A tryptophan, carried on a loop beside a phenylalanine, is the most distinctive residue of the site considered here. The target is an AA1-like domain-containing protein from Didymosphaeriaceae, possibly one domain of it, and the binder is a 114-residue nanobody. All structures and outcomes come from computational prediction, with no binding measured.

Target sequence: MHSQALLALAFSVLASASPTLQKRVSASITLFPDKNFGGAGYTIPFNIQGPTCVAATLPSSIDLKASSVRLSSHTGFNCRLVANRDCNIDHVNNATWFFNVDIPDLSTDDYMHMEDRVRSVTCTSV

Starting binder: QVQLQESGGGLVQAGGSLRLSCAASGSTISGLEAGWYRQAPGKQREFVAISFLQYTFYAGSVKGRFTISRDNAKNTVYLQMNSLEPEDTAVYYCNVVRDGRQYWGQGTQVTVSA

Numbering runs sequentially along each chain rather than following an antibody scheme. Every swap is in the binder, and each step is made on, and compared with, the best design so far. At the outset this is the starting binder, which cannot be placed reliably on the target.

With Glu33Gln + Val97Pro, the predicted affinity of the binder for the target falls. The swaps remove a negative charge from CDR1 and constrain the backbone of CDR3. Neither parent nor variant has a dependable pose, so contacts cannot explain the difference, and the starting binder is kept.

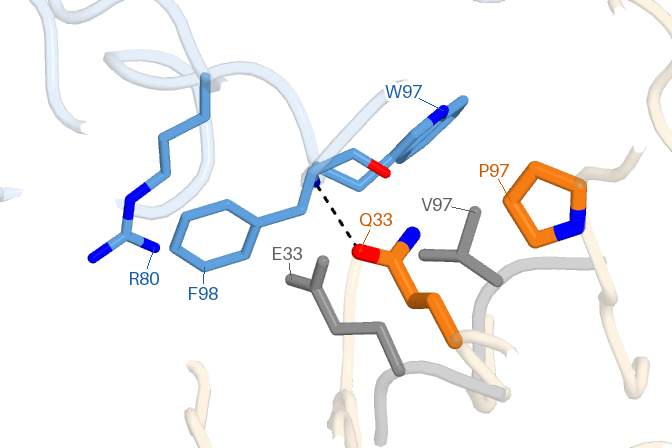
Glu33Gln + Val97Pro near target Arg80, Trp97 and Phe98, with old side chains gray, new ones orange and target residues blue. Here and below, any dashes link polar atoms that lie close in one sampled model; the text counts only contacts that most of the models share.

Under the Glu33Tyr + Gln102Ala variant, interaction with the target is predicted to be disfavoured. An aromatic ring replaces the CDR1 acid, and a polar CDR3 side chain is cut back to a methyl group. The binding mode remains undefined, and both swaps are dropped.

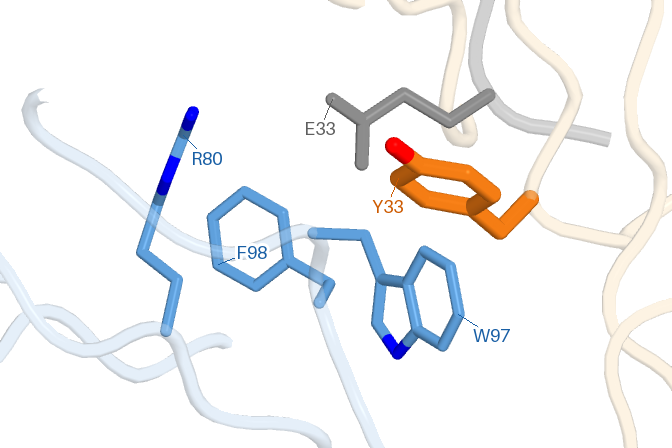
Glu33Tyr with target Arg80, Trp97 and Phe98.

The Leu53Phe + Gln102Leu variant's computed affinity for the target increases greatly. A well-defined complex appears, in which Phe53 of CDR2 rests against the target's C-terminal Val126, and Leu102 of CDR3 lies against target Trp97 and Met112. Both swaps offer nonpolar surface to nonpolar partners, which plausibly helps the binder settle, although this step cannot divide the credit. Both are carried forward.

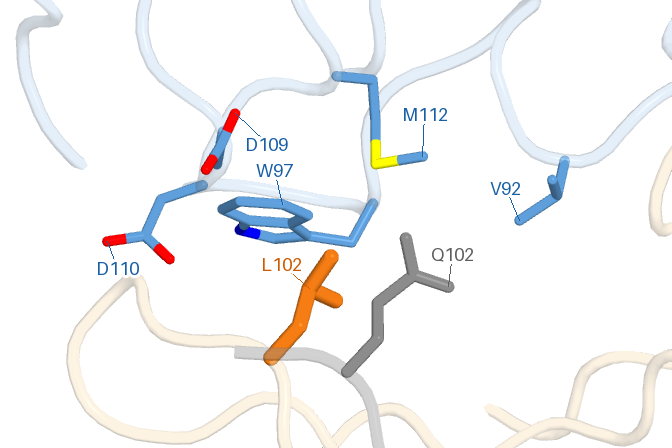
Gln102Leu with target Val92, Trp97, Asp109, Asp110 and Met112.

The binder bearing Phe52Ser + Phe53Met is expected to stick to the target far worse than the best design so far. In the parent, Phe52 of CDR2 spans target Asn78, Phe98, Thr124 and Val126, while Phe53 adds to the cover over Val126. The variant has no reliable pose. A small polar serine and a flexible methionine probably cannot replace two broad rings on this patch, so the phenylalanines stay.

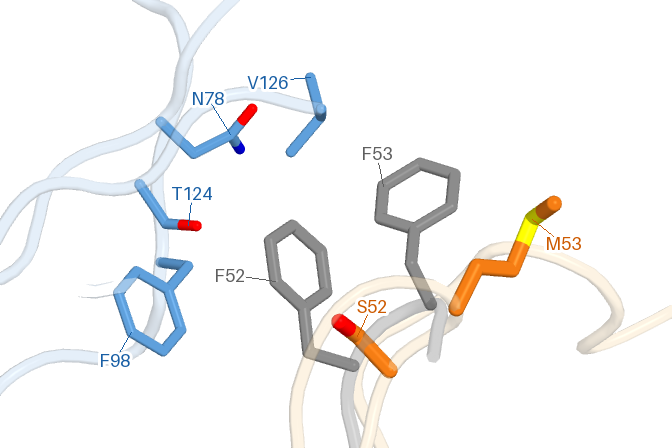
Phe52Ser + Phe53Met laid onto the earlier design's pose, with target Asn78, Phe98, Thr124 and Val126.

If the binder is given Val97Ile + Leu102His, it is predicted to bind about as well as before. In CDR3, isoleucine meets the target's Trp97 just as valine does, while His102 keeps the leucine's contact with target Met112 but loses that with the tryptophan. These positions seem to allow some variation in size and polarity. Neither swap is adopted.

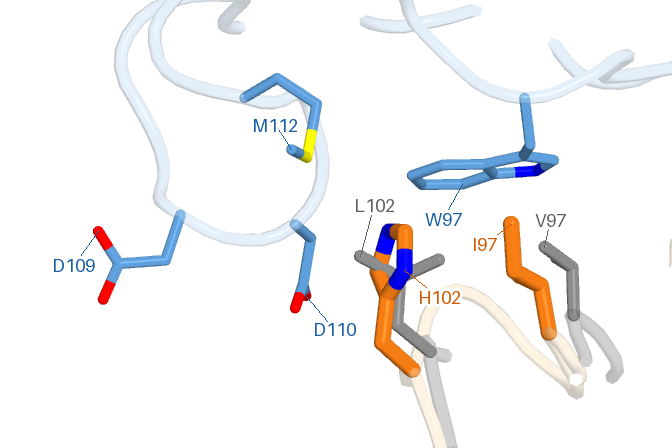
Val97Ile + Leu102His with target Trp97, Asp109, Asp110 and Met112.

With Glu33Gln + Tyr55Ile, the modelled affinity falls steeply. Binder Glu33 ordinarily forms a salt bridge with Arg80 on a target strand, lies against Trp97 and hydrogen-bonds to the backbone of Phe98. Tyr55, in CDR2, sits against target Gln22, Gly50 and Pro51, and hydrogen-bonds to Gln22 and the Ser125 backbone. Glutamine lacks the charge and isoleucine lacks both ring and hydroxyl, so either could explain why the complex is no longer well defined. The pair is discarded.

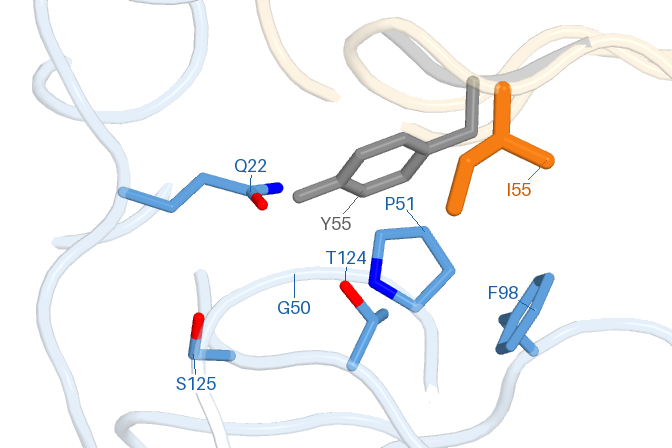
Tyr55Ile with target Gln22, Gly50, Pro51, Phe98, Thr124 and Ser125.

Under the Glu33Gln + Leu102Gln variant, interaction with the target is computed to be strongly disfavoured. The swaps remove the charge facing target Arg80 and restore a polar amide where leucine meets target Trp97 and Met112. The binder again cannot be placed with confidence. The recurrence of Glu33Gln suggests that the charge matters, but it has a companion swap each time. The parent is retained.

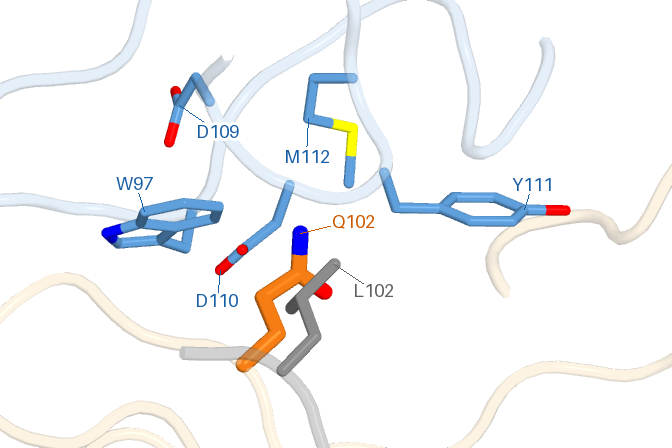
Leu102Gln with target Trp97, Asp109, Asp110, Tyr111 and Met112.

The Val97Pro variant's predicted affinity for the target is roughly maintained. Proline takes over the valine's contact with target Trp97. Elsewhere, the backbone of binder Leu102 gains a hydrogen bond to target Asp110, while binder Tyr55 no longer rests against target Gln22. This version of CDR3 apparently accommodates the ring without net benefit, and valine stays.

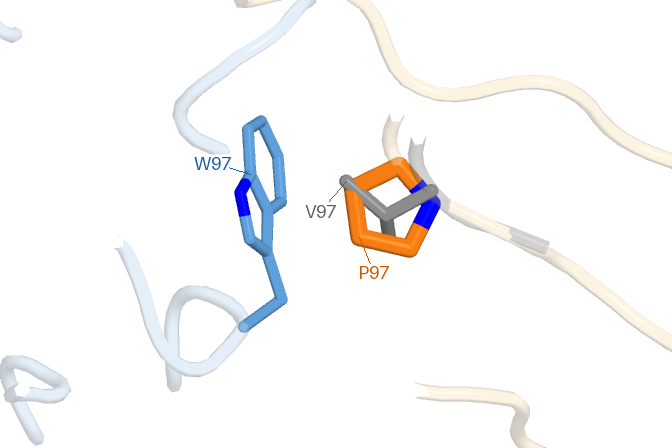
Val97Pro beside target Trp97.

The binder bearing Leu102Pro is predicted to stick to the target better than the best design so far. Proline gives up the contact with target Met112 but stays against Trp97, which now also meets the binder's framework residues Tyr37 and Trp104. A compact, rigid residue may let these aromatic side chains close around the tryptophan, and Met112 appears dispensable. Pro102 is carried forward.

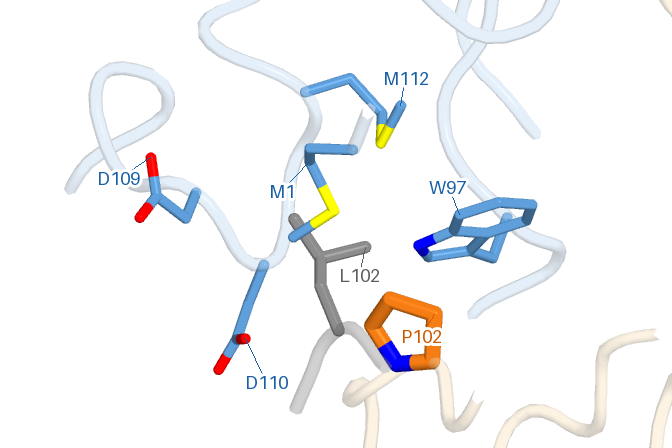
Leu102Pro with target Met1, Trp97, Asp109, Asp110 and Met112.

If the binder is given Ile50Glu + Gly100Ser, it will likely bind the target better, according to the prediction. In CDR2, Ile50 only grazes target Arg80, whereas Glu50 forms a salt bridge with it. In CDR3, Gly100 makes glancing contact with target Trp97 and Asp110, whereas Ser100 lies against Tyr111 and hydrogen-bonds to it. Binder Glu33, Gln44 and Asn95 also gain contacts with target Phe98, His91 and Trp97, respectively. Each swap replaces a marginal contact with a complementary polar one, so either may contribute, and both are kept.

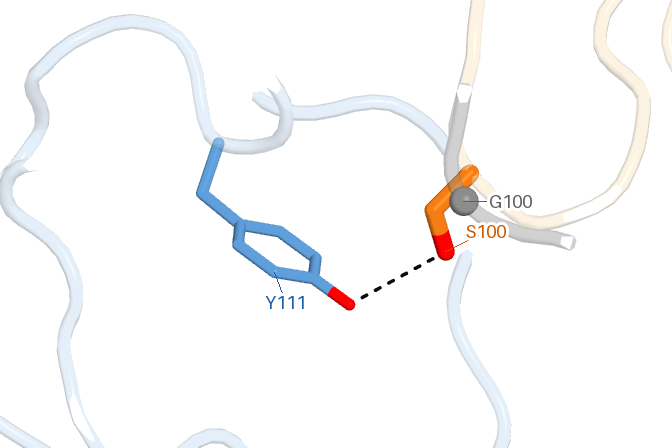
Gly100Ser beside target Tyr111.

With Phe53Leu + Val97Pro, the computed affinity falls sharply. The new side chains still reach target Val126 and Trp97, respectively, but the binder shifts on the target. Binder Gln44 leaves target His91, and hydrogen bonds are lost between the backbones of binder Arg45 and target Val92, and between binder Tyr55 and target Gln22. The cost seems to lie in the seating of the whole binder, and neither swap is taken up.

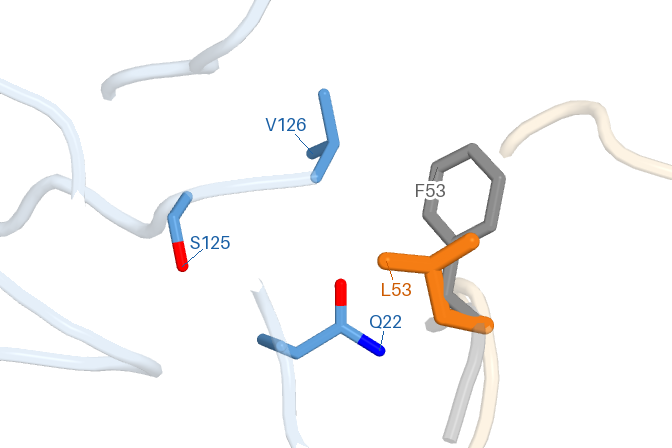
Phe53Leu with target Gln22, Ser125 and Val126.

Under the Glu33Gln + Ser100Gly variant, interaction with the target is expected to be disfavoured. Gln33 preserves the contacts with target Trp97 and Phe98, including the backbone hydrogen bond, but cannot form the salt bridge with Arg80. Glycine gives up the hold on target Tyr111, and binder Gln44 and Asn95 lose their contacts with target His91 and Trp97. Unlike earlier Gln33 variants, this one keeps a defined pose, perhaps because Glu50 is now available to the arginine. Glu33 and Ser100 both stay.

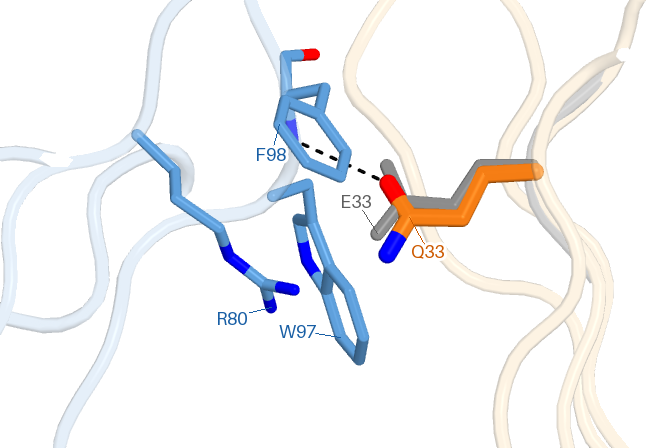
Glu33Gln with target Arg80, Trp97 and Phe98.

The Val97Pro variant's modelled affinity for the target, tested on the present background, decreases greatly. Proline still meets target Trp97, and binder Ser100 gains a contact with target Asp110. However, binder Trp104 parts from the tryptophan, Gln44 parts from target His91, and Tyr55 loses its hydrogen bond to target Gln22. The same swap is neutral before Glu50, Ser100 and Pro102 arrive, so a CDR3 that has acquired a proline and lost a glycine may be too stiff to absorb it. Valine is retained.

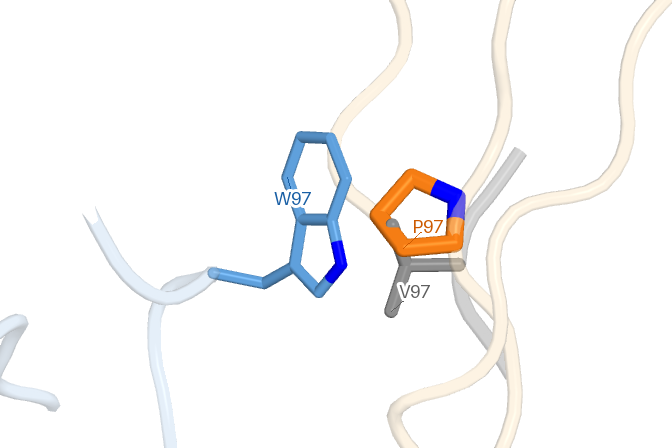
Val97Pro next to target Trp97.

The binder bearing Phe52Gly + Ser100Asp is predicted to stick to the target far worse than the best design so far. Glycine removes the ring that covers target Asn78, Phe98, Thr124 and Val126, and aspartate puts a charge where the serine meets target Tyr111. No dependable pose remains. The lost ring is a plausible cause, as with Phe52Ser, but the aspartate may share the blame. Both swaps are dropped.

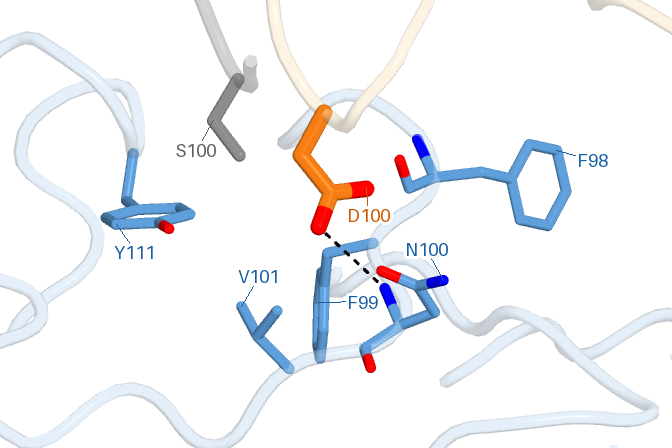
Ser100Asp with target Phe98, Phe99, Asn100, Val101 and Tyr111.

If the binder is given Phe53Leu alone, it is expected to bind the target worse. Leucine still touches target Val126, but neighbouring Phe52 no longer does. The hydrogen bond from binder Tyr55 to target Gln22 and the contact of binder Asn95 with target Trp97 also disappear. The aromatic ring may therefore help position CDR2 as well as supply nonpolar surface, and Phe53 stays.

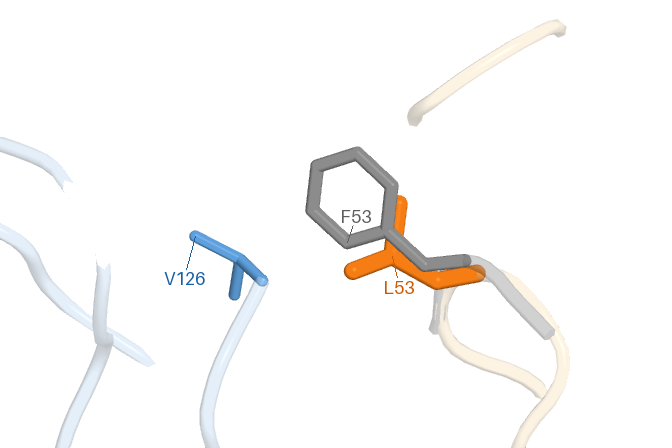
Phe53Leu beside target Val126.

With Tyr58Val, the predicted affinity stays about where it was. Neither side chain at this CDR2 position makes lasting contact with the target. Binder Tyr55 loses its hydrogen bond to target Gln22 without evident cost, which suggests that this bond alone does not explain the declines of other variants lacking it. The swap is not adopted.

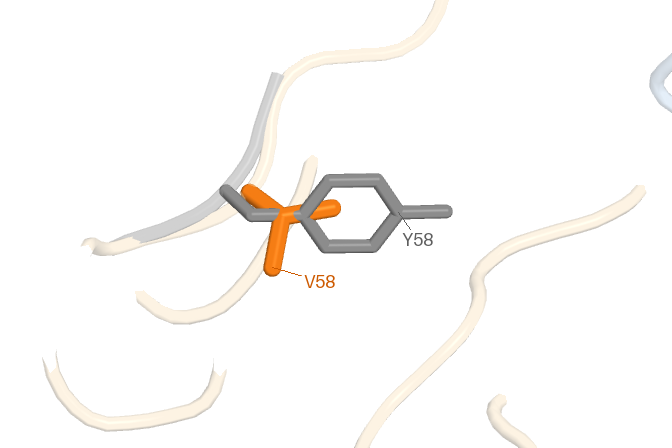
Tyr58Val, with the old binder laid onto the new pose and no target residue close enough to draw.

Under the Tyr55Leu + Phe57Ile variant, interaction with the target is modelled as disfavoured. Leu55 touches target Pro51 and Phe98 but gives up the tyrosine's contacts with Gln22, Gly50 and the Ser125 backbone. Phe57, also in CDR2, lies against Pro51 and Phe98, whereas Ile57 merely brushes target Arg80. Binder Glu33 loses its salt bridge, Ser100 its hydrogen bond to target Tyr111, and Gln44 its contact with target His91. Branched aliphatic side chains seem to fit this surface less well than the rings, which are kept.

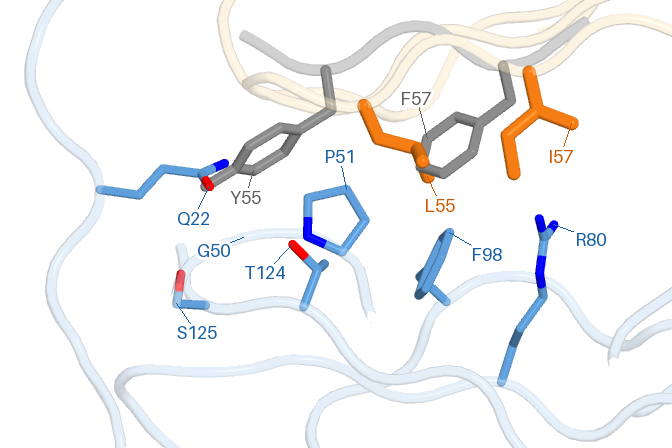
Tyr55Leu + Phe57Ile with target Gln22, Gly50, Pro51, Arg80, Phe98, Thr124 and Ser125.

The Glu33Arg + Phe52Pro variant's computed affinity for the target decreases greatly. Arginine places a positive charge where glutamate pairs with target Arg80, and proline removes the ring lying over target Asn78, Phe98, Thr124 and Val126. Charge repulsion, lost surface or a distorted CDR2 could each explain why no reliable complex emerges. The variant is discarded.

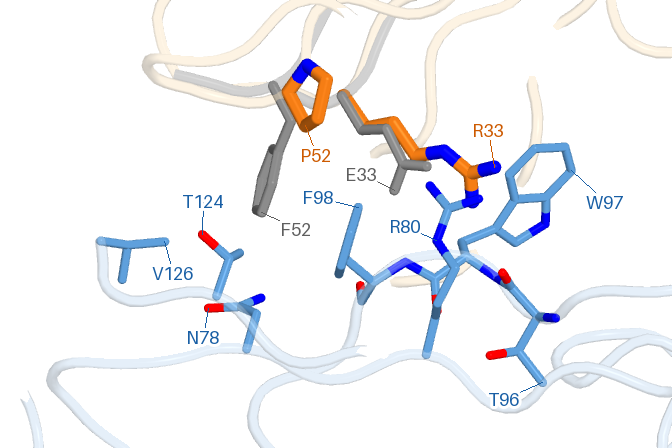
Glu33Arg + Phe52Pro laid onto the earlier design's pose, with target Asn78, Arg80, Trp97, Phe98, Thr124 and Val126.

The best design overall carries Ile50Glu + Leu53Phe + Gly100Ser + Gln102Pro relative to the start. It is predicted to bind far better than the starting binder, through a confidently modelled interface.

Final binder: QVQLQESGGGLVQAGGSLRLSCAASGSTISGLEAGWYRQAPGKQREFVAESFFQYTFYAGSVKGRFTISRDNAKNTVYLQMNSLEPEDTAVYYCNVVRDSRPYWGQGTQVTVSA

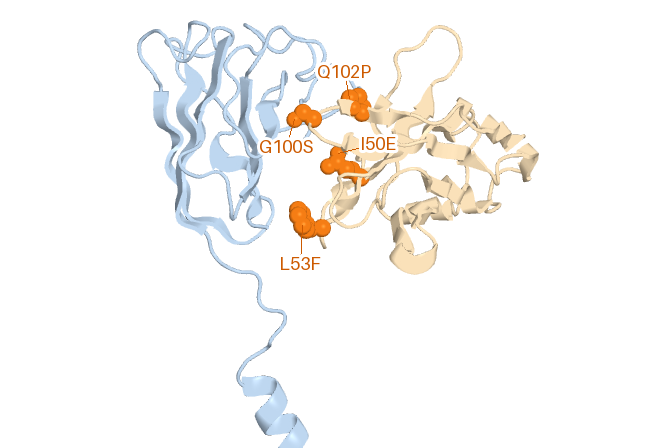
The whole final complex, with the target pale blue, the binder pale orange and side chains that differ from the start as orange spheres.

The predictions favour a binder that surrounds target Trp97, here with Glu33, Tyr37, Asn95, Val97, Pro102 and Trp104, and with compact nonpolar side chains at 97 and 102. They favour acids at 33 and 50 facing target Arg80, and a small hydrogen-bonding residue at 100 facing Tyr111, although these swaps are only tested in pairs. In CDR2 they favour aromatic rings: Phe52 and Phe53 over the patch around target Val126, Tyr55 against Gln22, Gly50 and Pro51, and Phe57 against Pro51 and Phe98. Of these, only Phe53 is tested alone. The framework also takes part, with binder Arg45 and Phe47 making backbone hydrogen bonds to target Val92 and Asp90, while position 58 appears tolerant.

The predictions argue against neutralising or reversing the charge at 33, replacing the CDR2 rings with smaller or aliphatic residues, and placing proline at 97 in a binder that already carries Glu50, Ser100 and Pro102.